Antibody mutations against a halobacterial PIN domain-containing protein

Target, a PIN domain-containing protein from Halobacteria: MSRYTADGVAMARYLIDRLPPAVDELFERAEQGIDVIEAPTVTVSEAIWTTVNKKEIAGVTVDTTPNAVLRGLVNDGPVQIAPADEQDLAVAGSLIDHYTLHDALLIANHRVRGTEAVITKDEAFASEATVWR

Starting antibody Fv, with heavy and light chains each numbered sequentially: VH: EVQLQESGPSLVKPSQTLSLTCSVTGDSIRNKLLSWIRKFPGNKLEYMGYINNKVGTAYHPSLKSRISITRDTSKNQHYLQLSSVTTEDTATYYCANDHMEYWGEGTLVTVSA VL: DIVLTQSPATLSVTPGDSVSLSCRASQSISDNLHWYQQKSHESPRLLIKYASQSVSGIPSRFSGSGSGTDFTLSINSVETEDFGMYFCQQDEIYPFTFGGGTKLEIK

The two are predicted to dock like this:
Amino acid sequence: MSRYTADGVAMARYLIDRLPPAVDELFERAEQGIDVIEAPTVTVSEAIWTTVNKKEIAGVTVDTTPNAVLRGLVNDGPVQIAPADEQDLAVAGSLIDHYTLHDALLIANHRVRGTEAVITKDEAFASEATVWR
Amino acid sequence: EVQLQESGPSLVKPSQTLSLTCSVTGDSIRNKLLSWIRKFPGNKLEYMGYINNKVGTAYHPSLKSRISITRDTSKNQHYLQLSSVTTEDTATYYCANDHMEYWGEGTLVTVSA
Amino acid sequence: DIVLTQSPATLSVTPGDSVSLSCRASQSISDNLHWYQQKSHESPRLLIKYASQSVSGIPSRFSGSGSGTDFTLSINSVETEDFGMYFCQQDEIYPFTFGGGTKLEIK
Repeated sequence: MSRYTADGVAMARYLIDRLPPAVDELFERAEQGIDVIEAPTVTVSEAIWTTVNKKEIAGVTVDTTPNAVLRGLVNDGPVQIAPADEQDLAVAGSLIDHYTLHDALLIANHRVRGTEAVITKDEAFASEATVWR
Repeated sequence: EVQLQESGPSLVKPSQTLSLTCSVTGDSIRNKLLSWIRKFPGNKLEYMGYINNKVGTAYHPSLKSRISITRDTSKNQHYLQLSSVTTEDTATYYCANDHMEYWGEGTLVTVSA
Repeated sequence: DIVLTQSPATLSVTPGDSVSLSCRASQSISDNLHWYQQKSHESPRLLIKYASQSVSGIPSRFSGSGSGTDFTLSINSVETEDFGMYFCQQDEIYPFTFGGGTKLEIK
């Protein structure tokens, strides 16, 4: 059983069925309970905000609500929320010179939780194990 | 084995609403991306849109104002409505699932006065 | 919208020939390019997914290659049942789009 940390872009793309094949397989395995996809509260919140407020994601227009997004990701979906604690914040604090607050919290959660990789499109995380394609 | 079958009228008058049903057998549509595609005279294919089981629907931008894709999981069916049709909407209409791996047989719809 | 340009528009061959069909995208679509066959009075059939991945139940004489903007479907030793229309389709950027098709016909 492998565990992964998802960023907000990955979760938004999951909701609209616009994931690349490797990431789509990871989400499918998580739906089946074979692997685990975790996400810190900050990236789940970002996915909700983006999906509800953006007119277009990867060329797709979505008309939805915050509760529908949360249900699709967490309650009926494969994502487990991994809340940040004080250990997460200490690690994020050591990262703020190199990353935005959101990215620092994501990386910190990944490191503290000991997940195998961050599911992200962003190449700025080159020092982390990442999965996109 | 998954099979899809389109049904609905073969002739529709301009300005009316085209309504088609896709019936699926051999699998459930509960966890599937469900699509509609049309083929114009002259072999031009257009992806019209999809509905999924997560956050709703996505439509081709040129059709957004007049298209509706819906589903009924209890009947294992999904539906296309295209309002305000013109003769330019004459085409063979297909339903498809899972990244267009399985397609229905198609139904020719003619829009004519 | 991503325009997929297929060439040639028509390809006349004798059974047993090996052929290549081209699909060019107006911008990079990575490997999100799929190939379909449509014979007369039939619905489209998926032949190749993600540029080069095989599909269960499709004869091994069909293969695909390419990435980015230039893609090729190859048919090794064309059989009489292979004549018909061939379409490429992309799903990297919505709306998903199809090429104009290549007709494979008997010489």

All structures and effects on binding described here came from computation, not from experiment.

Round 1. Lysine in place of heavy Tyr50, glutamine in place of light Asp91 and asparagine in place of light Tyr94 were predicted to impair binding severely. Heavy Tyr50 had hydrogen-bonded to the backbone of target Ile16, the light Asp91 backbone had bonded to target Arg18, and light Tyr94 had rested on target Gly59 and Val60. The variant could not be placed reliably, and no single mutation could be blamed.

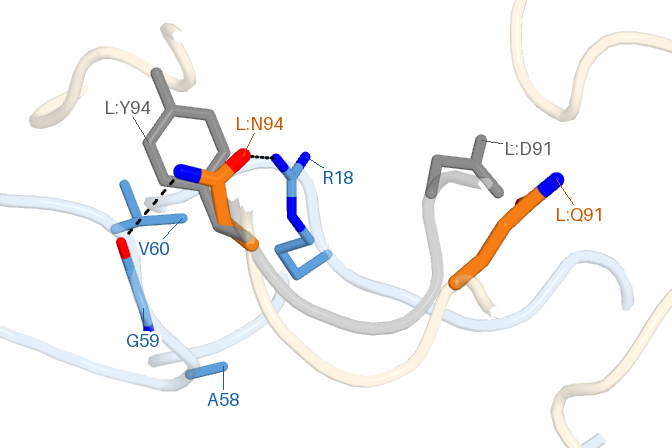
Light Asn94 and Gln91 near target Arg18, Gly59 and Val60, with old side chains gray, new ones orange and target residues blue. The close-ups each come from a single predicted structure, whose polar contacts are dashed; the text counts only contacts that most of the models share.

Round 2. Leucine in place of heavy Val55 brought a predicted loss. Valine had touched target Leu15; the longer leucine also reached target Thr51, Thr64 and Val69, and light Asp31 gained a salt bridge to target Arg133. These added contacts did not explain the loss, and the starting design remained the running best.

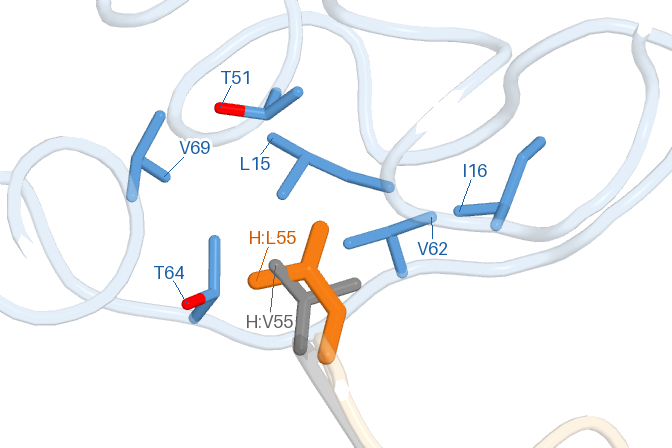
Leucine in place of heavy Val55, among target Leu15, Thr51, Thr64 and Val69.

Round 3. With glutamine in place of heavy Asn52, asparagine in place of light Asp91 and leucine in place of light Glu92, the antibody was expected to be a much weaker binder. Heavy Asn52 had hydrogen-bonded to target Asp17 and the Leu15 backbone. Both light residues had bonded to target Arg18 through their backbones, and Glu92 had formed a salt bridge with target Arg133, which leucine cannot do. No dependable structure showed which change mattered.

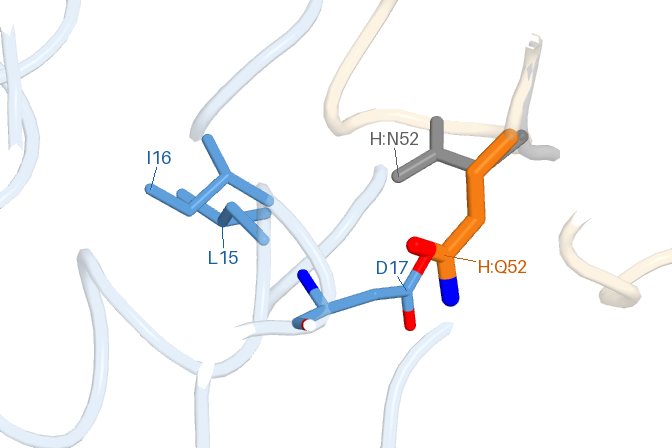
Glutamine in place of heavy Asn52, overlaid on the earlier complex beside target Leu15, Ile16 and Asp17.

Round 4. Serine in place of heavy Tyr50, arginine in place of light Glu92 and leucine in place of light Phe96 gave a large predicted loss. They removed the rings that had met target Ile16 and Arg18 and reversed the charge facing target Arg133. Lost packing and repulsion were plausible causes, although the new arrangement was uncertain.

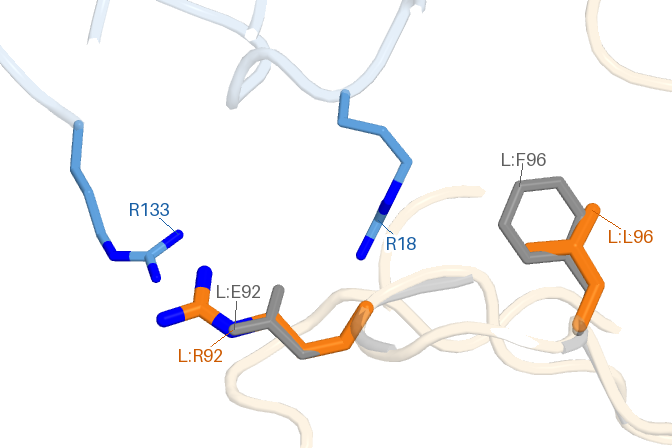
Light Arg92 and Leu96, overlaid on the earlier complex beside target Arg18 and Arg133.

Round 5. Tyrosine in place of light Asp91 was predicted to improve binding. Both residues hydrogen-bonded to target Arg18 through the backbone, so that contact did not explain the gain. Perhaps a neutral ring was easier to shield from water than a carboxylate. This variant became the running best.

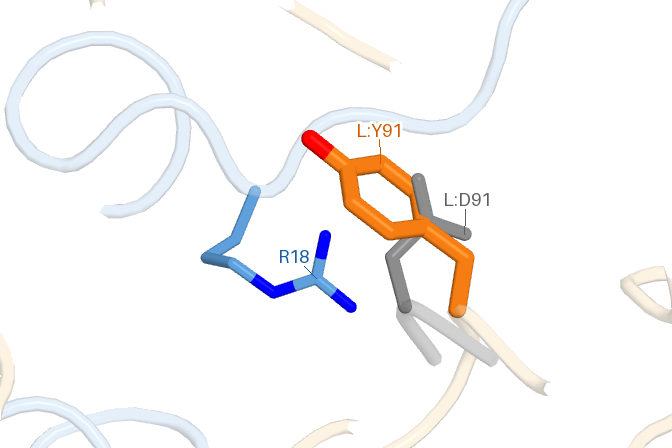
Tyrosine in place of light Asp91, next to target Arg18.

Round 6. Alanine in place of heavy Val55 was predicted to diminish binding sharply. In the running best, valine nestled against target Leu15, Val62 and Thr64; alanine made only a backbone hydrogen bond to Thr64. Since leucine had also fared poorly, this patch seemed to prefer a nonpolar side chain of valine's size and shape. Valine stayed.

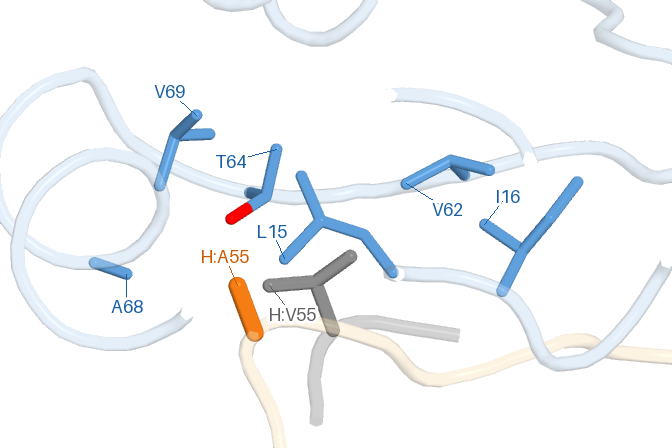
Alanine in place of heavy Val55, facing target Leu15, Val62 and Thr64.

Round 7. Glutamine in place of heavy Arg30, arginine in place of light Asn32 and phenylalanine in place of light Tyr91 produced a steep predicted loss. Of the old residues, only Tyr91 had held a steady contact, its backbone bond to target Arg18. Another positive charge near that arginine may have been unfavorable, but the modelled complex was too uncertain to tell.

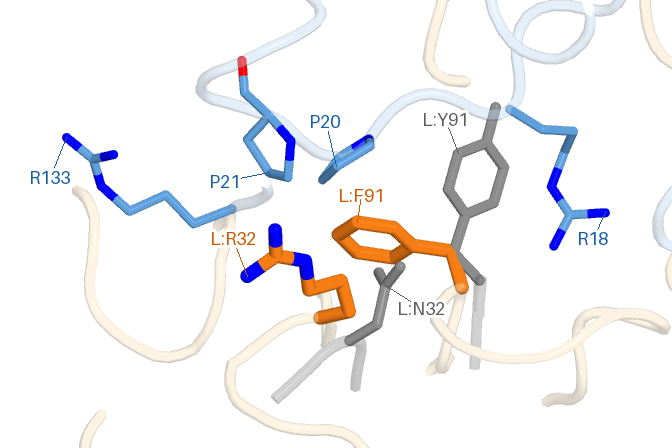
Light Arg32 and Phe91 with target Arg18, Pro20, Pro21 and Arg133.

Round 8. A variant with phenylalanine in place of heavy Tyr50, alanine in place of heavy Val55 and glutamate in place of light Ser30 was expected to be a far weaker binder. Its placement was unresolved. Light Ser30 had made no lasting contact, while phenylalanine lacked the hydroxyl for bonding to target Ile16. Given round 6, the alanine alone might have accounted for the result.

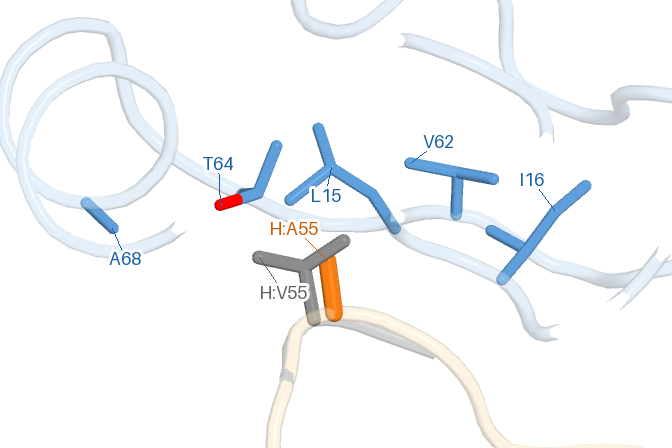
Alanine in place of heavy Val55, near target Leu15, Ile16, Val62 and Thr64.

Round 9. Threonine in place of heavy Arg30, leucine in place of light Asn32 and tryptophan in place of light Tyr91 were predicted to impair binding. The first two positions had no steady target contact before or after, and tryptophan kept the backbone bond to target Arg18. The contacts left the loss unexplained.

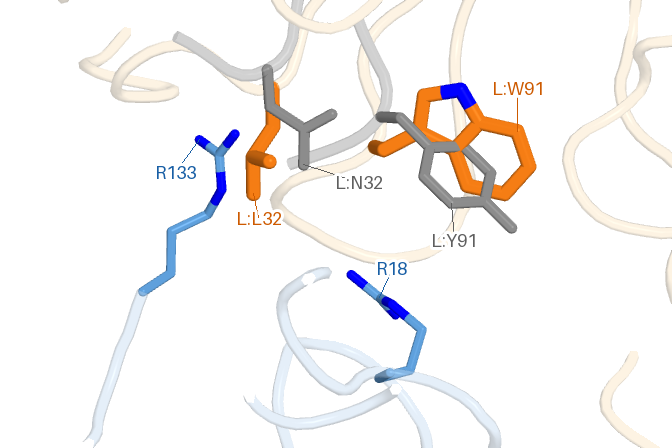
Light Trp91 and Leu32 beside target Arg18 and Arg133.

Round 10. Phenylalanine in place of heavy Tyr50, leucine in place of heavy Lys54 and aspartate in place of light Ile93 led to a large predicted loss. Heavy Lys54 had lain along target Tyr14 and Leu15 and paired with Asp17, whereas light Ile93 had only grazed target Arg18. No trustworthy complex emerged, but removing both the lysine's charge and the tyrosine's hydroxyl may have cost polar anchoring.

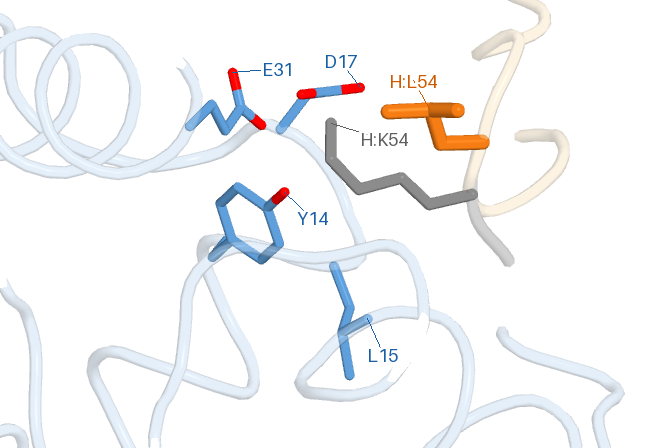
Leucine in place of heavy Lys54, overlaid on the earlier complex near target Tyr14, Leu15 and Asp17.

Round 11. Serine in place of both heavy Leu33 and light Tyr50, with valine in place of light Tyr91, was predicted to diminish binding greatly. The old residues had met target Asp17, Pro21 and Arg18, respectively. Smaller side chains plausibly left this loop less supported, though their contacts could not be established. The running best was still that of round 5.

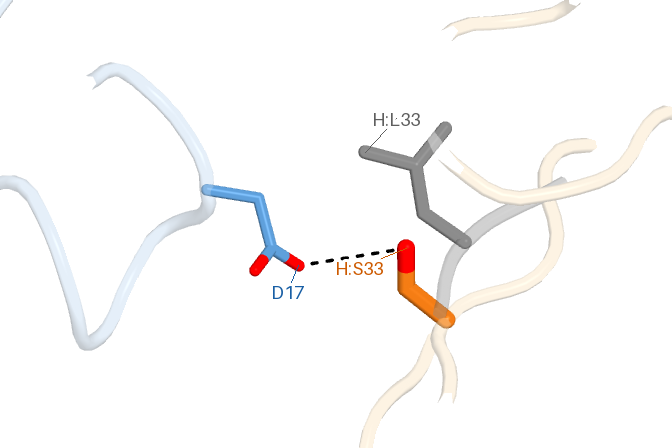
Serine in place of heavy Leu33, beside target Asp17.

Round 12. Leucine in place of heavy Ile29, glutamine in place of heavy Leu33 and alanine in place of heavy Asn52 yielded a predicted gain. Position 29 still made no steady contact, and Gln33 leaned on target Asp17 as leucine had. Ala52 gave up asparagine's hydrogen bonds and settled against target Ile16. Nearby, the heavy Asn53 backbone bonded to target Asp17, and heavy Val55 bonded backbone to backbone with target Leu15. Heavy Lys54 exchanged its Asp17 salt bridge for a hydrogen bond to the target Asp76 backbone. The small alanine may have let the loop reseat, but it was never tested alone. All three mutations were carried forward.

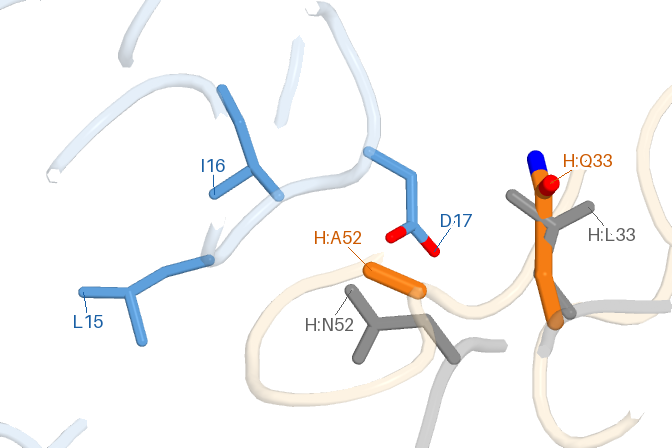
Heavy Ala52 and Gln33 with target Leu15, Ile16 and Asp17.

Round 13. Lysine in place of heavy Asn31, arginine in place of heavy His99 and tyrosine in place of light Asn32 were predicted to boost binding. Neither asparagine had engaged the target steadily, and the histidine had merely brushed target Asp24. Now Lys31 and Arg99 both formed salt bridges with Asp24, Arg99 hydrogen-bonded to the target Leu19 backbone, and Tyr32 lay against target Pro21. Heavy Arg30 also paired with target Glu28. Long cationic side chains probably suited this acidic helix, as an aromatic ring suits proline, though their shares were not separated. All three joined the running best.

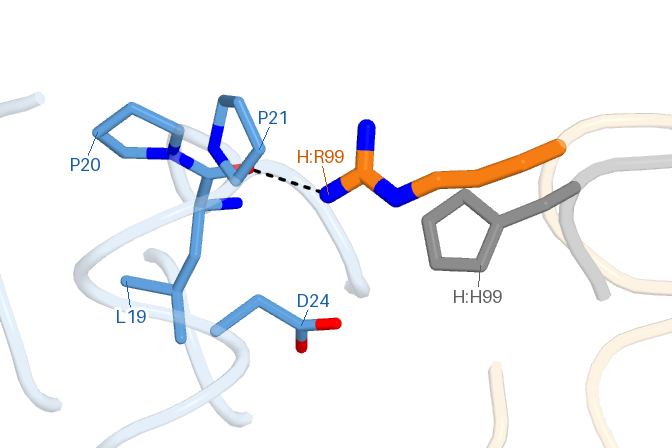
Arginine in place of heavy His99, near target Leu19, Pro20, Pro21 and Asp24.

Round 14. With isoleucine in place of light Tyr94, the antibody was expected to be a stronger binder. Tyrosine had by then only skimmed target Ala58 and Gly59, whereas isoleucine packed against Gly59. Heavy Val55 regained contact with target Val62 and Thr64, while heavy Arg30 and Tyr50 lost packing against target Glu28 and Val60, respectively. The compact nonpolar side chain apparently fitted this loop better, and it was kept.

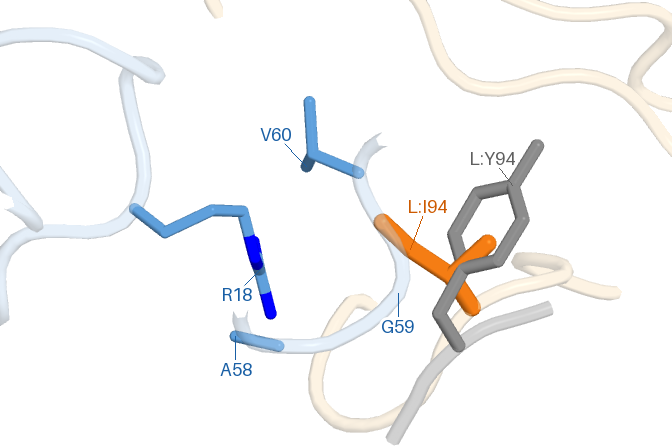
Isoleucine in place of light Tyr94, with target Arg18, Ala58, Gly59 and Val60.

The overall best combined rounds 5, 12, 13 and 14 and was predicted to bind far better than the start: VH: EVQLQESGPSLVKPSQTLSLTCSVTGDSLRKKQLSWIRKFPGNKLEYMGYIANKVGTAYHPSLKSRISITRDTSKNQHYLQLSSVTTEDTATYYCANDRMEYWGEGTLVTVSA VL: DIVLTQSPATLSVTPGDSVSLSCRASQSISDYLHWYQQKSHESPRLLIKYASQSVSGIPSRFSGSGSGTDFTLSINSVETEDFGMYFCQQYEIIPFTFGGGTKLEIK

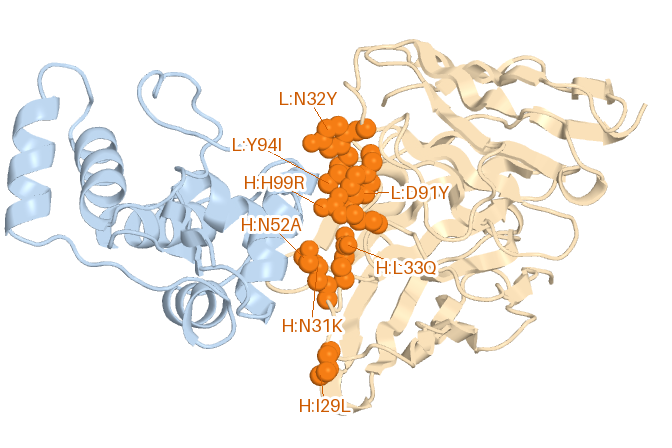
The final complex, with the target pale blue, the antibody pale orange and mutated side chains as orange spheres.

The predictions favored a binder that gripped the target from Leu15 to Pro21. Heavy Tyr50 offered a hydroxyl to the target backbone, heavy residues 53 and 55 added backbone hydrogen bonds, and heavy Lys54 reached past target Tyr14 and Leu15 to Asp76. Aromatic light residues 32, 50 and 96 covered target Pro21 and Arg18. Single mutations supported valine at heavy 55, tyrosine at light 91 and isoleucine at light 94. Grouped mutations suggested a small residue at heavy 52 and positive charges at heavy 31 and 99, facing target Asp24. The predictions argued against shrinking or lengthening heavy Val55 and, less certainly, against removing the heavy Tyr50 hydroxyl, stripping away the rings over target Arg18 and Pro21, or adding positive charge near target Arg18 and Arg133.